Peptidase C39-like domain: studying a minibinder's interface one change at a time

The target is a bacterial peptidase C39-like domain-containing protein, and the chain shown may be one domain of it. Its family is named for a resemblance to the C39 cysteine peptidases. The binder is a 94-residue helical minibinder. Its site on the target combines a greasy center with a rim rich in positive charge. Every structure and every binding outcome described here comes from computer prediction, not from a laboratory measurement.

Target sequence: MDESVWHGIPEERFRLYRQWVTPYGYLCGTYAAAVFLAYYQDHIDESIIPKAFRKKNQRDLTAVTEFLRMVIQPHGMPTIAWQVAHGLSRYFDHFQLPYRGRATIVGGWQRACKRIDQGKPVIIGILKPLGSTYGNHWVVAYAYQETASGERFFKVHDNWGNYRKVIPASWVNGTVSLP

Starting binder sequence: MSEEEKIIKDLSPEVVEQAIILLLFAEDNERFKKYFKKYGLEFLLKEAFGVTEEQAKAIIKYLEENKDNPKVQEIIKKYEKLKPEMEEVMEPED

Modelled complex:
């Protein structure tokens, strides 16, 4: 049987972030965003995180995470991708960076694959009612696969210590990414 | 209390509010409106919030039948303030 090819970012690039684990489930969107920005700083745009908040290739995401919590989760845990994307846009406005957070609620597979093909990770929300064994959770997707039978998968950093977890795309309720 | 109100009573008020806001946005945005004509508003709520089909139907009917309700009017006012930001973040790519 031929195996389908994985497309996207090599999983080894996410190994550095494996120890960045959310301390509580309600913070997982903020922690996913922190890992997302850390990857951008390390591999795409060094200026996306100020050096005072994090040096490139360093595991310590504490300072950037605390700032992200204030703009993403001022009142509670977000369950909708637009709130995470809006919080990221507030972060970018604050630091005068030329990025905008963009969100999907439907059509997330196509958006995520487009971003990943460009070498960009994607923050994805996964839900217990959709089959997620993590319950309701936020993770960082960086590679995808579609089998010959049309089954769709993401490879993710799960914010619980597994930097290369494979999940079905059917668990996904929304995506957050940068154009 | 309507049958819809009884069903949605089991959901947090925040989930119900956010679901109503998303329904209002789906009607205002032509691209989302066209897309959800194909898949339905129940599908939207189930994917976005993980609610049951029964709960999704109840939220949709509650909004349709209770637009004059003061609590729903308050949510509509919140939506009108949020709409420009939602349009910016949720805008489809070219």
């Amino acid at each position: 049987m031929d195996e389908s090819v994985w497309h996207g970012i090599p999983e080894e690039r996410f190994r550095l972030y494996r120890q960045w684990v959310t301390p509580y489930g309600y913070l997982c969107g903020t922690y996913a965003a922190a890992v997302f920005l850390a990857y951008y700083q390390d591999h795409i745009d060094e200026s996306i995180i100020p050096k005072a908040f994090r040096k490139k290739n360093q595991r310590d995401l504490t300072a950037v995470t605390e700032f992200l919590r204030m703009v993403i989760q001022p009142h509670g845990m977000p369950t909708i991708a637009w709130q995470v994307a809006h919080g990221l846009s507030r972060y970018f406005d604050h630091f005068q960076l030329p990025y905008r957070g963009r969100a999907t609620i439907v059509g997330g597979w196509q958006r995520a694959c487009k971003r990943i093909d460009q070498g960009k990770p994607v923050i994805i929300g996964i839900l217990k009612p959709l089959g997620s064994t993590y319950g309701n959770h936020w993770v960082v997707a960086y590679a995808y696969q579609e089998t010959a039978s049309g089954e769709r998968f993401f490879k993710v950093h799960d914010n619980w210590g597994n930097y290369r977890k494979v999940i079905p795309a059917s668990w996904v309720n929304g995506t957050v990414s940068l154009p | 209390m309507s049958e819809e109100e009884k069903i949605i009573k089991d959901l947090s008020p925040e989930v119900v509010e956010q679901a109503i806001i998303l329904l209002l946005f789906a009607e205002d945005n032509e691209r989302f409106k066209k897309y959800f004509k194909k898949y339905g508003l129940e599908f939207l709520l189930k994917e976005a919030f993980g609610v049951t089909e029964e709960q999704a139907k109840a939220i949709i009917k509650y909004l349709e039948e209770n637009k004059d309700n003061p609590k729903v009017q308050e949510i509509i006012k919140k939506y009108e303030k949020l709409k420009p930001e939602m349009e910016e973040v949720m805008e489809p790519e070219d």

On the target, W82, A85 and H86 lie on a helix, R102 and A103 on a strand, and I105 and V106 on the loop that follows. R111, K114 and R115 supply much of the positive charge, while L130 and N173 lie at another part of the site. In the starting model, the binder's helices 2, 3 and 4 cover I105, V106 and I80. Helix 6 runs by W82 and A103, and the acidic tail after it meets the arginines. Each variant below is compared with the parent sequence, meaning the best design so far.

1. Claim: the A48D/E93F variant and the parent sequence bind the target about equally. True or false? False; the variant is predicted to bind worse, so the parent sequence stays. In the parent, A48 on helix 4 has a backbone hydrogen bond to the target's N173, and E93 in the tail forms salt bridges with the target's R111, K114 and R115. The variant's model is too uncertain to read new contacts from. Phenylalanine has no charge to offer those basic residues, which may contribute, but the two substitutions are not separated.

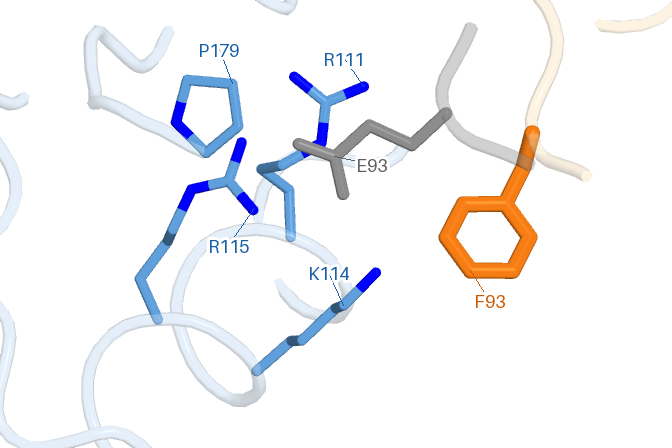
Close-up of E93F, with the variant laid onto the earlier design's pose: old side chain gray, new one orange, and target residues R111, K114, R115 and P179 blue. Throughout, dashed lines are the polar contacts of just the one model drawn; the text goes by what most predictions agree on, which may be fewer bonds.

2. I'm deciding whether to order the D94F variant of this binder. Is it expected to bind the target better or worse than the parent sequence? Neither; the prediction is about the same, and the parent sequence is kept. D94 is the binder's last residue and only grazes the target's K114. F94 makes no lasting contact at all. Nearby, E91 gains salt bridges with the target's R102 and R111, and E93 touches G108. Little is lost at position 94 itself, probably because little was there.

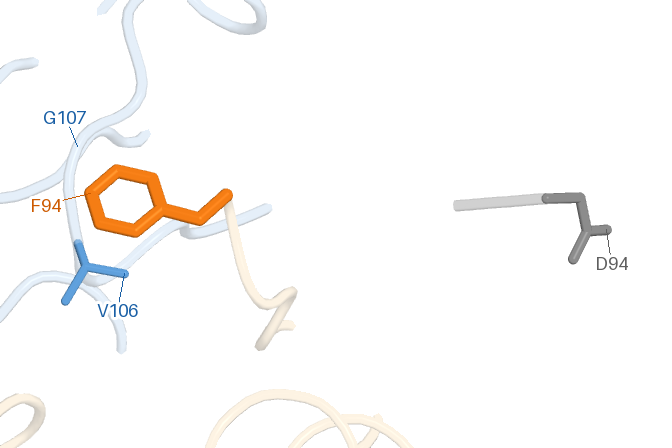
Close-up of D94F, with the old binder laid onto the new pose and target residues V106 and G107 drawn.

3. Explain what M90L does to the predicted binding of the binder. It enhances it, and L90 joins the parent sequence. Position 90 sits near the end of helix 6, where M90 rests against the target's W82 and I105. L90 keeps both neighbors and adds A103. Both side chains are greasy, so the character of the contact is preserved; the more compact leucine may simply fit this spot better.

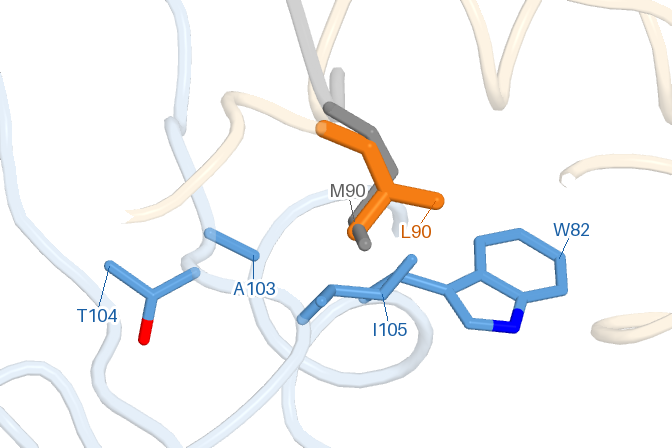
Close-up of M90L with target residues W82, A103, T104 and I105.

4. Any predicted binding penalty from A48T/E88Y? Yes, a penalty, and the parent sequence is unchanged. T48 retains the backbone hydrogen bond to the target's N173 and also touches I105. On helix 6, Y88 still lies against the target's R100, reaches R102 and keeps a backbone hydrogen bond to R102, but E88's salt bridge with R100 is gone. V89 also loses its contact with A85. Losing a negative charge beside an arginine is a plausible cause, though the pair leaves T48's share unknown.

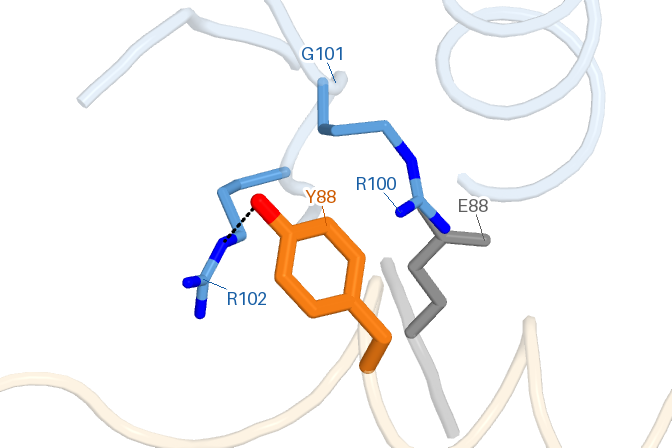
Close-up of E88Y with target residues R100, G101 and R102.

5. Claim: the A48G variant and the parent sequence bind the target about equally. True or false? False; the variant is predicted to bind worse, and A48 stays. G48 only brushes the target's P78, T79 and I80, and the backbone hydrogen bond to N173 disappears. The whole binder moves somewhat: L22 trades I105 for I80, L44 leaves I105, Q18 loses a hydrogen bond to W82, and E14 and Y35 pick up H75 and I105. Glycine is more flexible than alanine, which may unsettle helix 4 here.

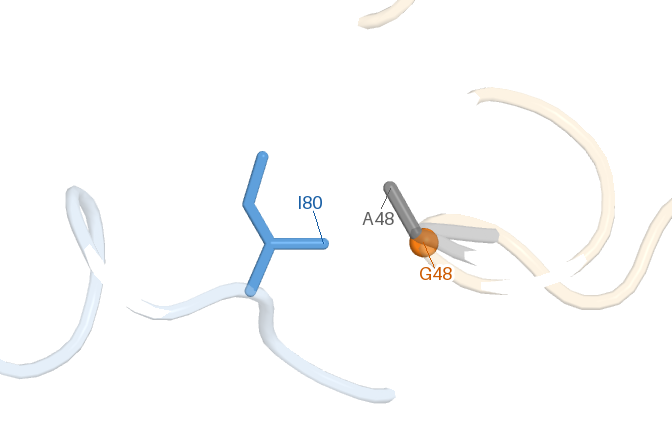
Close-up of A48G, with the old binder laid onto the new pose and target residue I80 drawn.

6. I'm deciding whether to order the E27Q/E47R variant. Is it expected to bind the target better or worse than the parent sequence? Better; predicted binding improves by a large margin, and both substitutions are carried forward. Position 27, on helix 2, has no lasting target contact before or after. On helix 4, E47 touches the target's V106, whereas R47 touches V106 and L130 and its side chain hydrogen-bonds to the backbone of V172. The longer arginine probably helps through this added reach, but the two changes arrive together, so the credit is not proven.

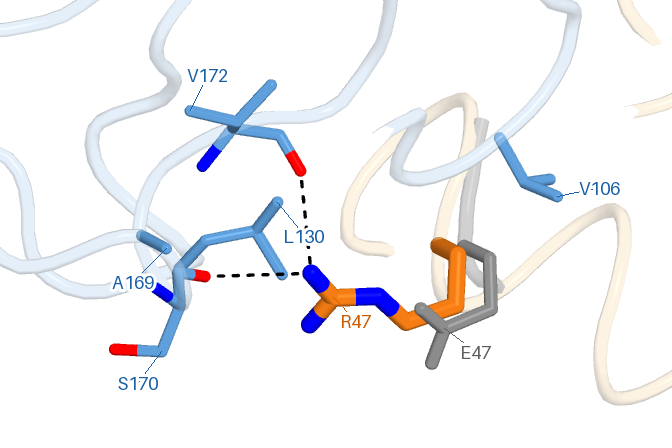
Close-up of E47R with target residues V106, L130, A169, S170 and V172.

7. Explain what Q18K/V89Y does to the predicted binding of the binder. It impairs it severely, and the parent sequence stays. K18, on helix 2, gains hydrogen bonds to the target's T79 and Q83. On helix 6, Y89 keeps the backbone pairing with A103 and the contact with A85, but exchanges W82 and G101 for H86 and S89. L82 loses W82 while L22 finds it. The larger tyrosine may crowd a place that suits valine, although the pair cannot show which substitution does the harm.

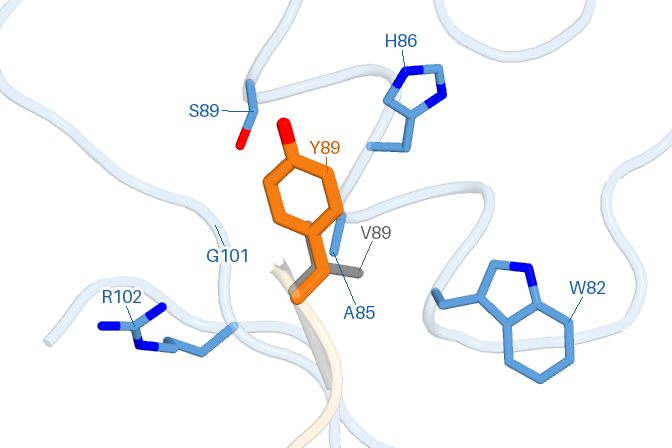
Close-up of V89Y with target residues W82, A85, H86, S89, G101 and R102.

8. Any predicted binding penalty from F49Y? Yes, a penalty, so F49 remains in the parent sequence. This helix 4 residue leans on the target's T79 as phenylalanine and on I80 as tyrosine. Elsewhere, F36 and L44 both lose contact with I105. Tyrosine differs by one polar hydroxyl, and a likely reading is that this group is unwelcome in a mostly greasy setting.

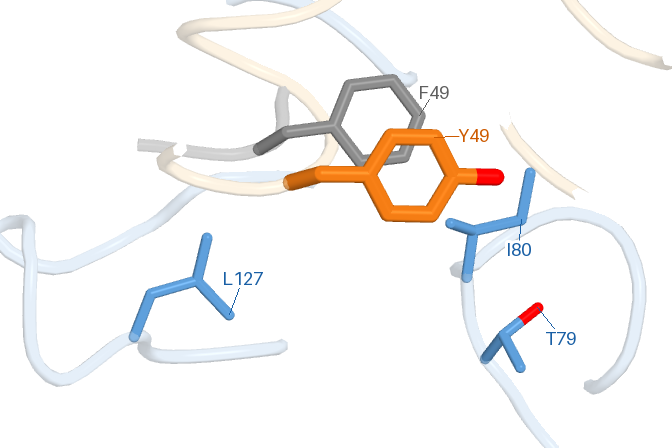
Close-up of F49Y with target residues T79, I80 and L127.

9. Claim: the R47N variant and the parent sequence bind the target about equally. True or false? False; the variant is predicted to bind far worse, and R47 is retained. N47 still touches the target's V106, but the contact with L130 and the hydrogen bond to the backbone of V172 are both lost. F43 gains V106, which does not make up the difference. Asparagine is polar but much shorter, so it probably cannot reach what arginine reaches.

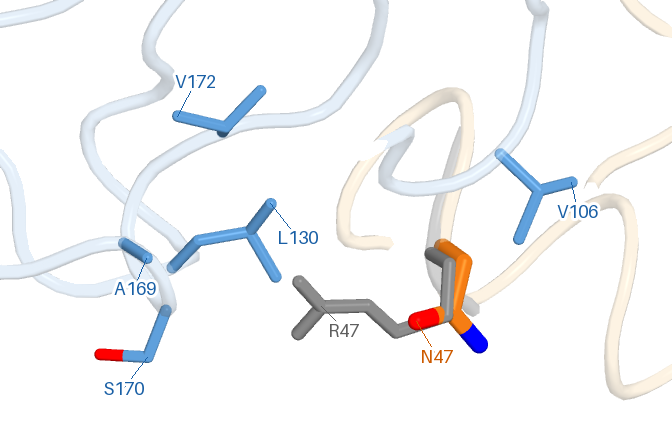
Close-up of R47N with target residues V106, L130, A169, S170 and V172.

10. I'm deciding whether to order the L22Q variant. Is it expected to bind the target better or worse than the parent sequence? Neither; it is predicted to be about the same, and the parent sequence keeps L22. On helix 2, both L22 and Q22 lie against the target's I105, and no other contact changes. Glutamine is polar but uncharged, and its similar size may be enough to preserve this contact.

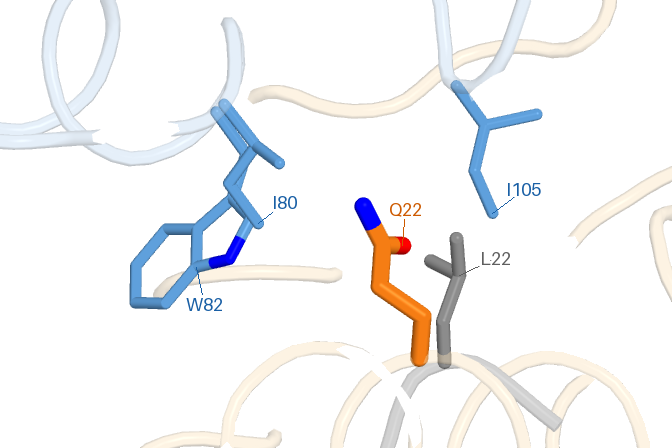
Close-up of L22Q with target residues I80, W82 and I105.

11. Explain what L90K does to the predicted binding of the binder. It impairs it severely, and L90 stays. L90 touches the target's W82, A103 and I105; K90 holds on to none of them, and the binder is modelled in a different pose. A charged side chain is a poor match for this greasy pocket of contacts, which likely explains the drop.

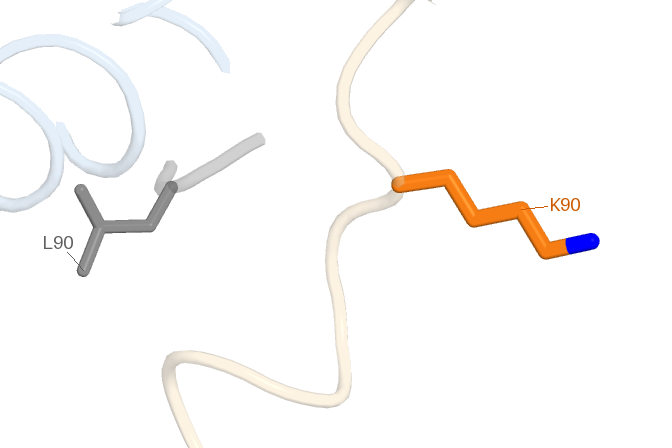
Close-up of L90K, with the old binder laid onto the new pose; no target residue is close enough to be drawn.

12. Any predicted binding penalty from R47F/D94E? Yes, a heavy one, and the parent sequence is unchanged. F47 moves to the target's I105 and N173, giving up V106, L130 and the hydrogen bond to V172. In the tail, D94 has a salt bridge with R111 that E94 does not keep. E91 also loses its salt bridge with R111 and its backbone pairing with A103, gaining only a backbone hydrogen bond to R111. Phenylalanine cannot supply arginine's side-chain hydrogen bond, a probable factor, but the tail changes too.

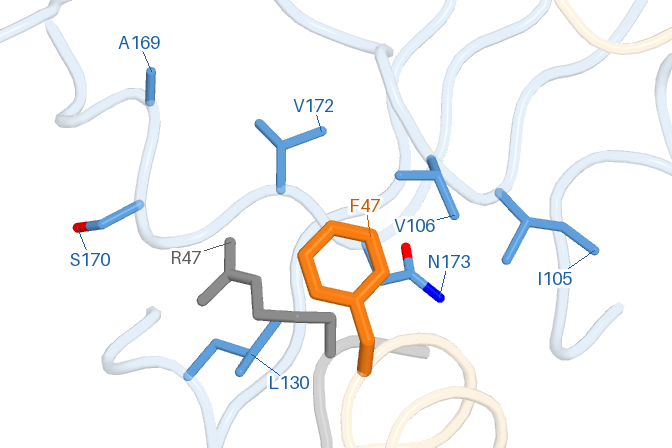
Close-up of R47F with target residues I105, V106, L130, A169, S170, V172 and N173.

13. Claim: the Q18M variant and the parent sequence bind the target about equally. True or false? True; they are predicted to be about equal, and Q18 stays. Q18, on helix 2, makes only light contact with the target's M77, I80 and W82. M18 settles more firmly against I80 and Q83. The extra greasy contact brings no predicted gain, and the contacts do not show why.

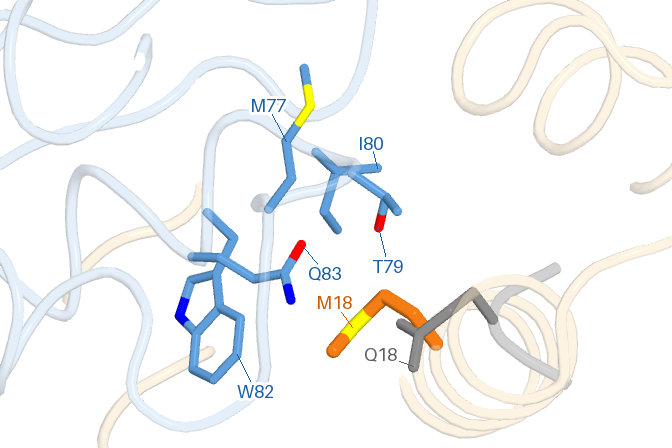
Close-up of Q18M with target residues M77, T79, I80, W82 and Q83.

14. I'm deciding whether to order the F36M variant. Is it expected to bind the target better or worse than the parent sequence? Neither; the prediction is about the same, and F36 is kept. F36, on helix 3, touches the target's I105 and V106, while M36 has no lasting contact. F32 also loses I105, and R47 loses L130. The one gain is F43 against V106, which may compensate in part, but the contact list alone would suggest a poorer result.

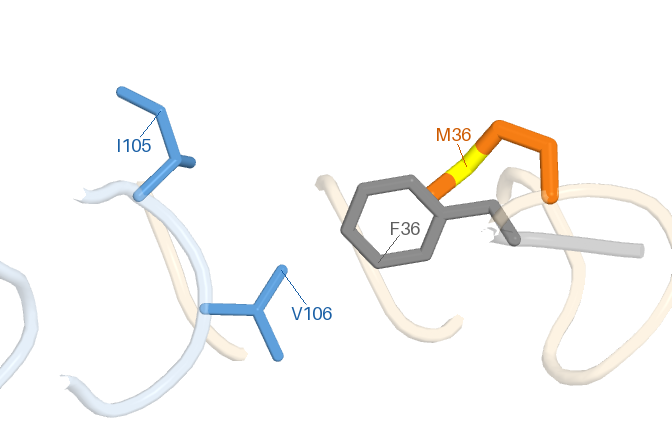
Close-up of F36M with target residues I105 and V106.

15. Explain what L22K does to the predicted binding of the binder. It impairs it severely, so L22 stays. K22 still lies against the target's I105, F43 and L44 both gain V106, and R47 loses L130. The count of neighbors hardly warns of trouble. The likelier problem is lysine's positive charge beside a greasy isoleucine, since uncharged glutamine is tolerated at this position.

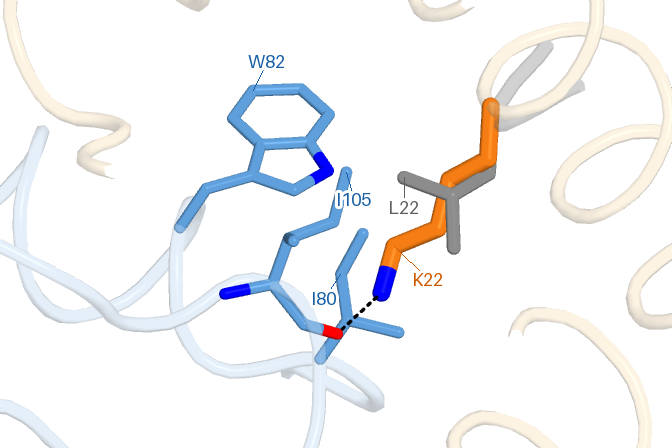
Close-up of L22K with target residues I80, W82 and I105.

16. Any predicted binding penalty from L22F/R47M? Yes, a heavy one, and neither substitution is adopted. F22 keeps the contact with the target's I105. M47 keeps V106 but loses L130 and the hydrogen bond to the backbone of V172, and L44 drops away from I105. Methionine is greasy and cannot replace that hydrogen bond, which fits the loss, though F22 may also contribute.

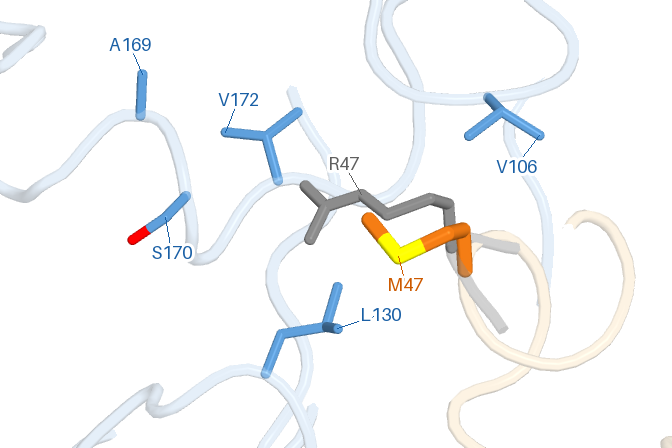
Close-up of R47M with target residues V106, L130, A169, S170 and V172.

17. Claim: the F32Y variant and the parent sequence bind the target about equally. True or false? False; the variant is predicted to bind better, and Y32 enters the parent sequence. On helix 3, both F32 and Y32 lie against the target's I105. The differences are elsewhere: E14 gains a hydrogen bond to Q83, and V89 and E91 gain backbone hydrogen bonds to R102, while V89 loses A85 and E91 loses its salt bridge with R102. Nothing in Y32's own contact explains the gain.

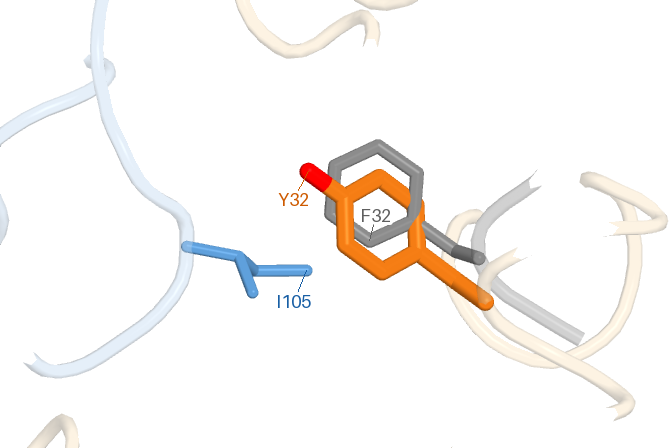
Close-up of F32Y with target residue I105.

18. I'm deciding whether to order the E85Q variant. Is it expected to bind the target better or worse than the parent sequence? Neither; it is predicted to be about the same, and E85 stays. On helix 6, both E85 and Q85 touch the target's H86 and hydrogen-bond to it. E14 loses its hydrogen bond to Q83. The negative charge seems dispensable here, probably because a polar side chain of similar size does the same job.

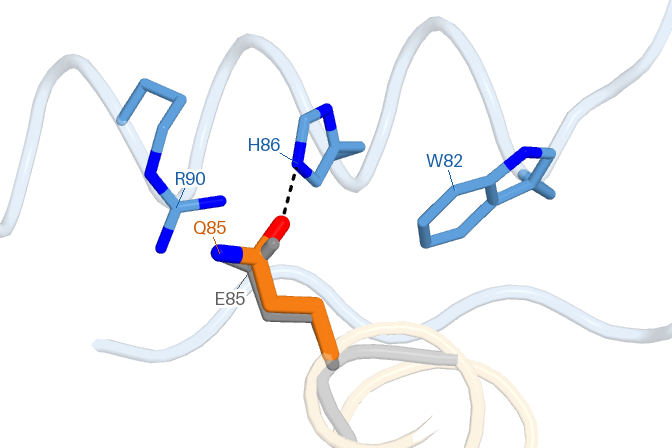
Close-up of E85Q with target residues W82, H86 and R90.

The best design overall is the parent sequence as it now stands, with E27Q, F32Y, E47R and M90L relative to the start. It is predicted to bind far better than the starting design.

Final binder sequence: MSEEEKIIKDLSPEVVEQAIILLLFAQDNERYKKYFKKYGLEFLLKRAFGVTEEQAKAIIKYLEENKDNPKVQEIIKKYEKLKPEMEEVLEPED

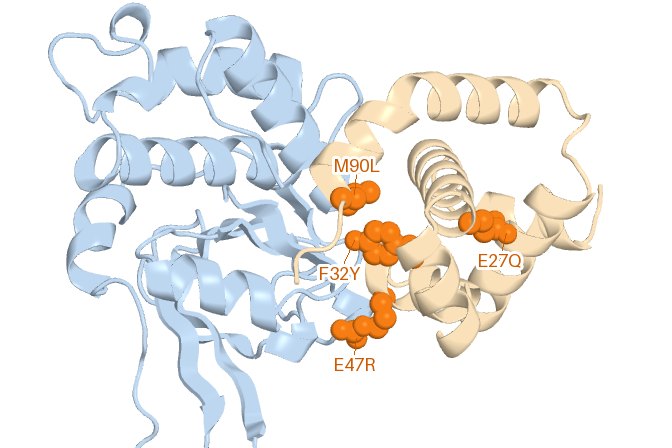
The whole final complex, with the target pale blue, the binder pale orange, and the side chains that differ from the start shown as orange spheres.

What does this target want from a binder? The predictions favor greasy side chains over its greasy center and acidic ones toward its arginines. Position 90 wants a compact greasy residue by W82, A103 and I105: leucine is favored over methionine, and lysine is to be avoided. Position 47 favors arginine, which reaches L130 and the backbone of V172; asparagine alone costs a great deal, and phenylalanine and methionine do badly in pairs.

Position 22 accepts leucine or glutamine by I105 but not lysine, and phenylalanine there is unresolved. At position 49, phenylalanine is favored over tyrosine, while at position 32 the preference is reversed, so tyrosine must be judged place by place. Alanine is the safest choice at position 48: glycine is worse alone, and aspartate and threonine appear only in poorer pairs. Valine at 89 and the acids at 88 and 93 also look worth keeping, though their replacements are tested only in company. Positions 18, 36, 85 and 94 tolerate at least one single change, so they seem less decisive.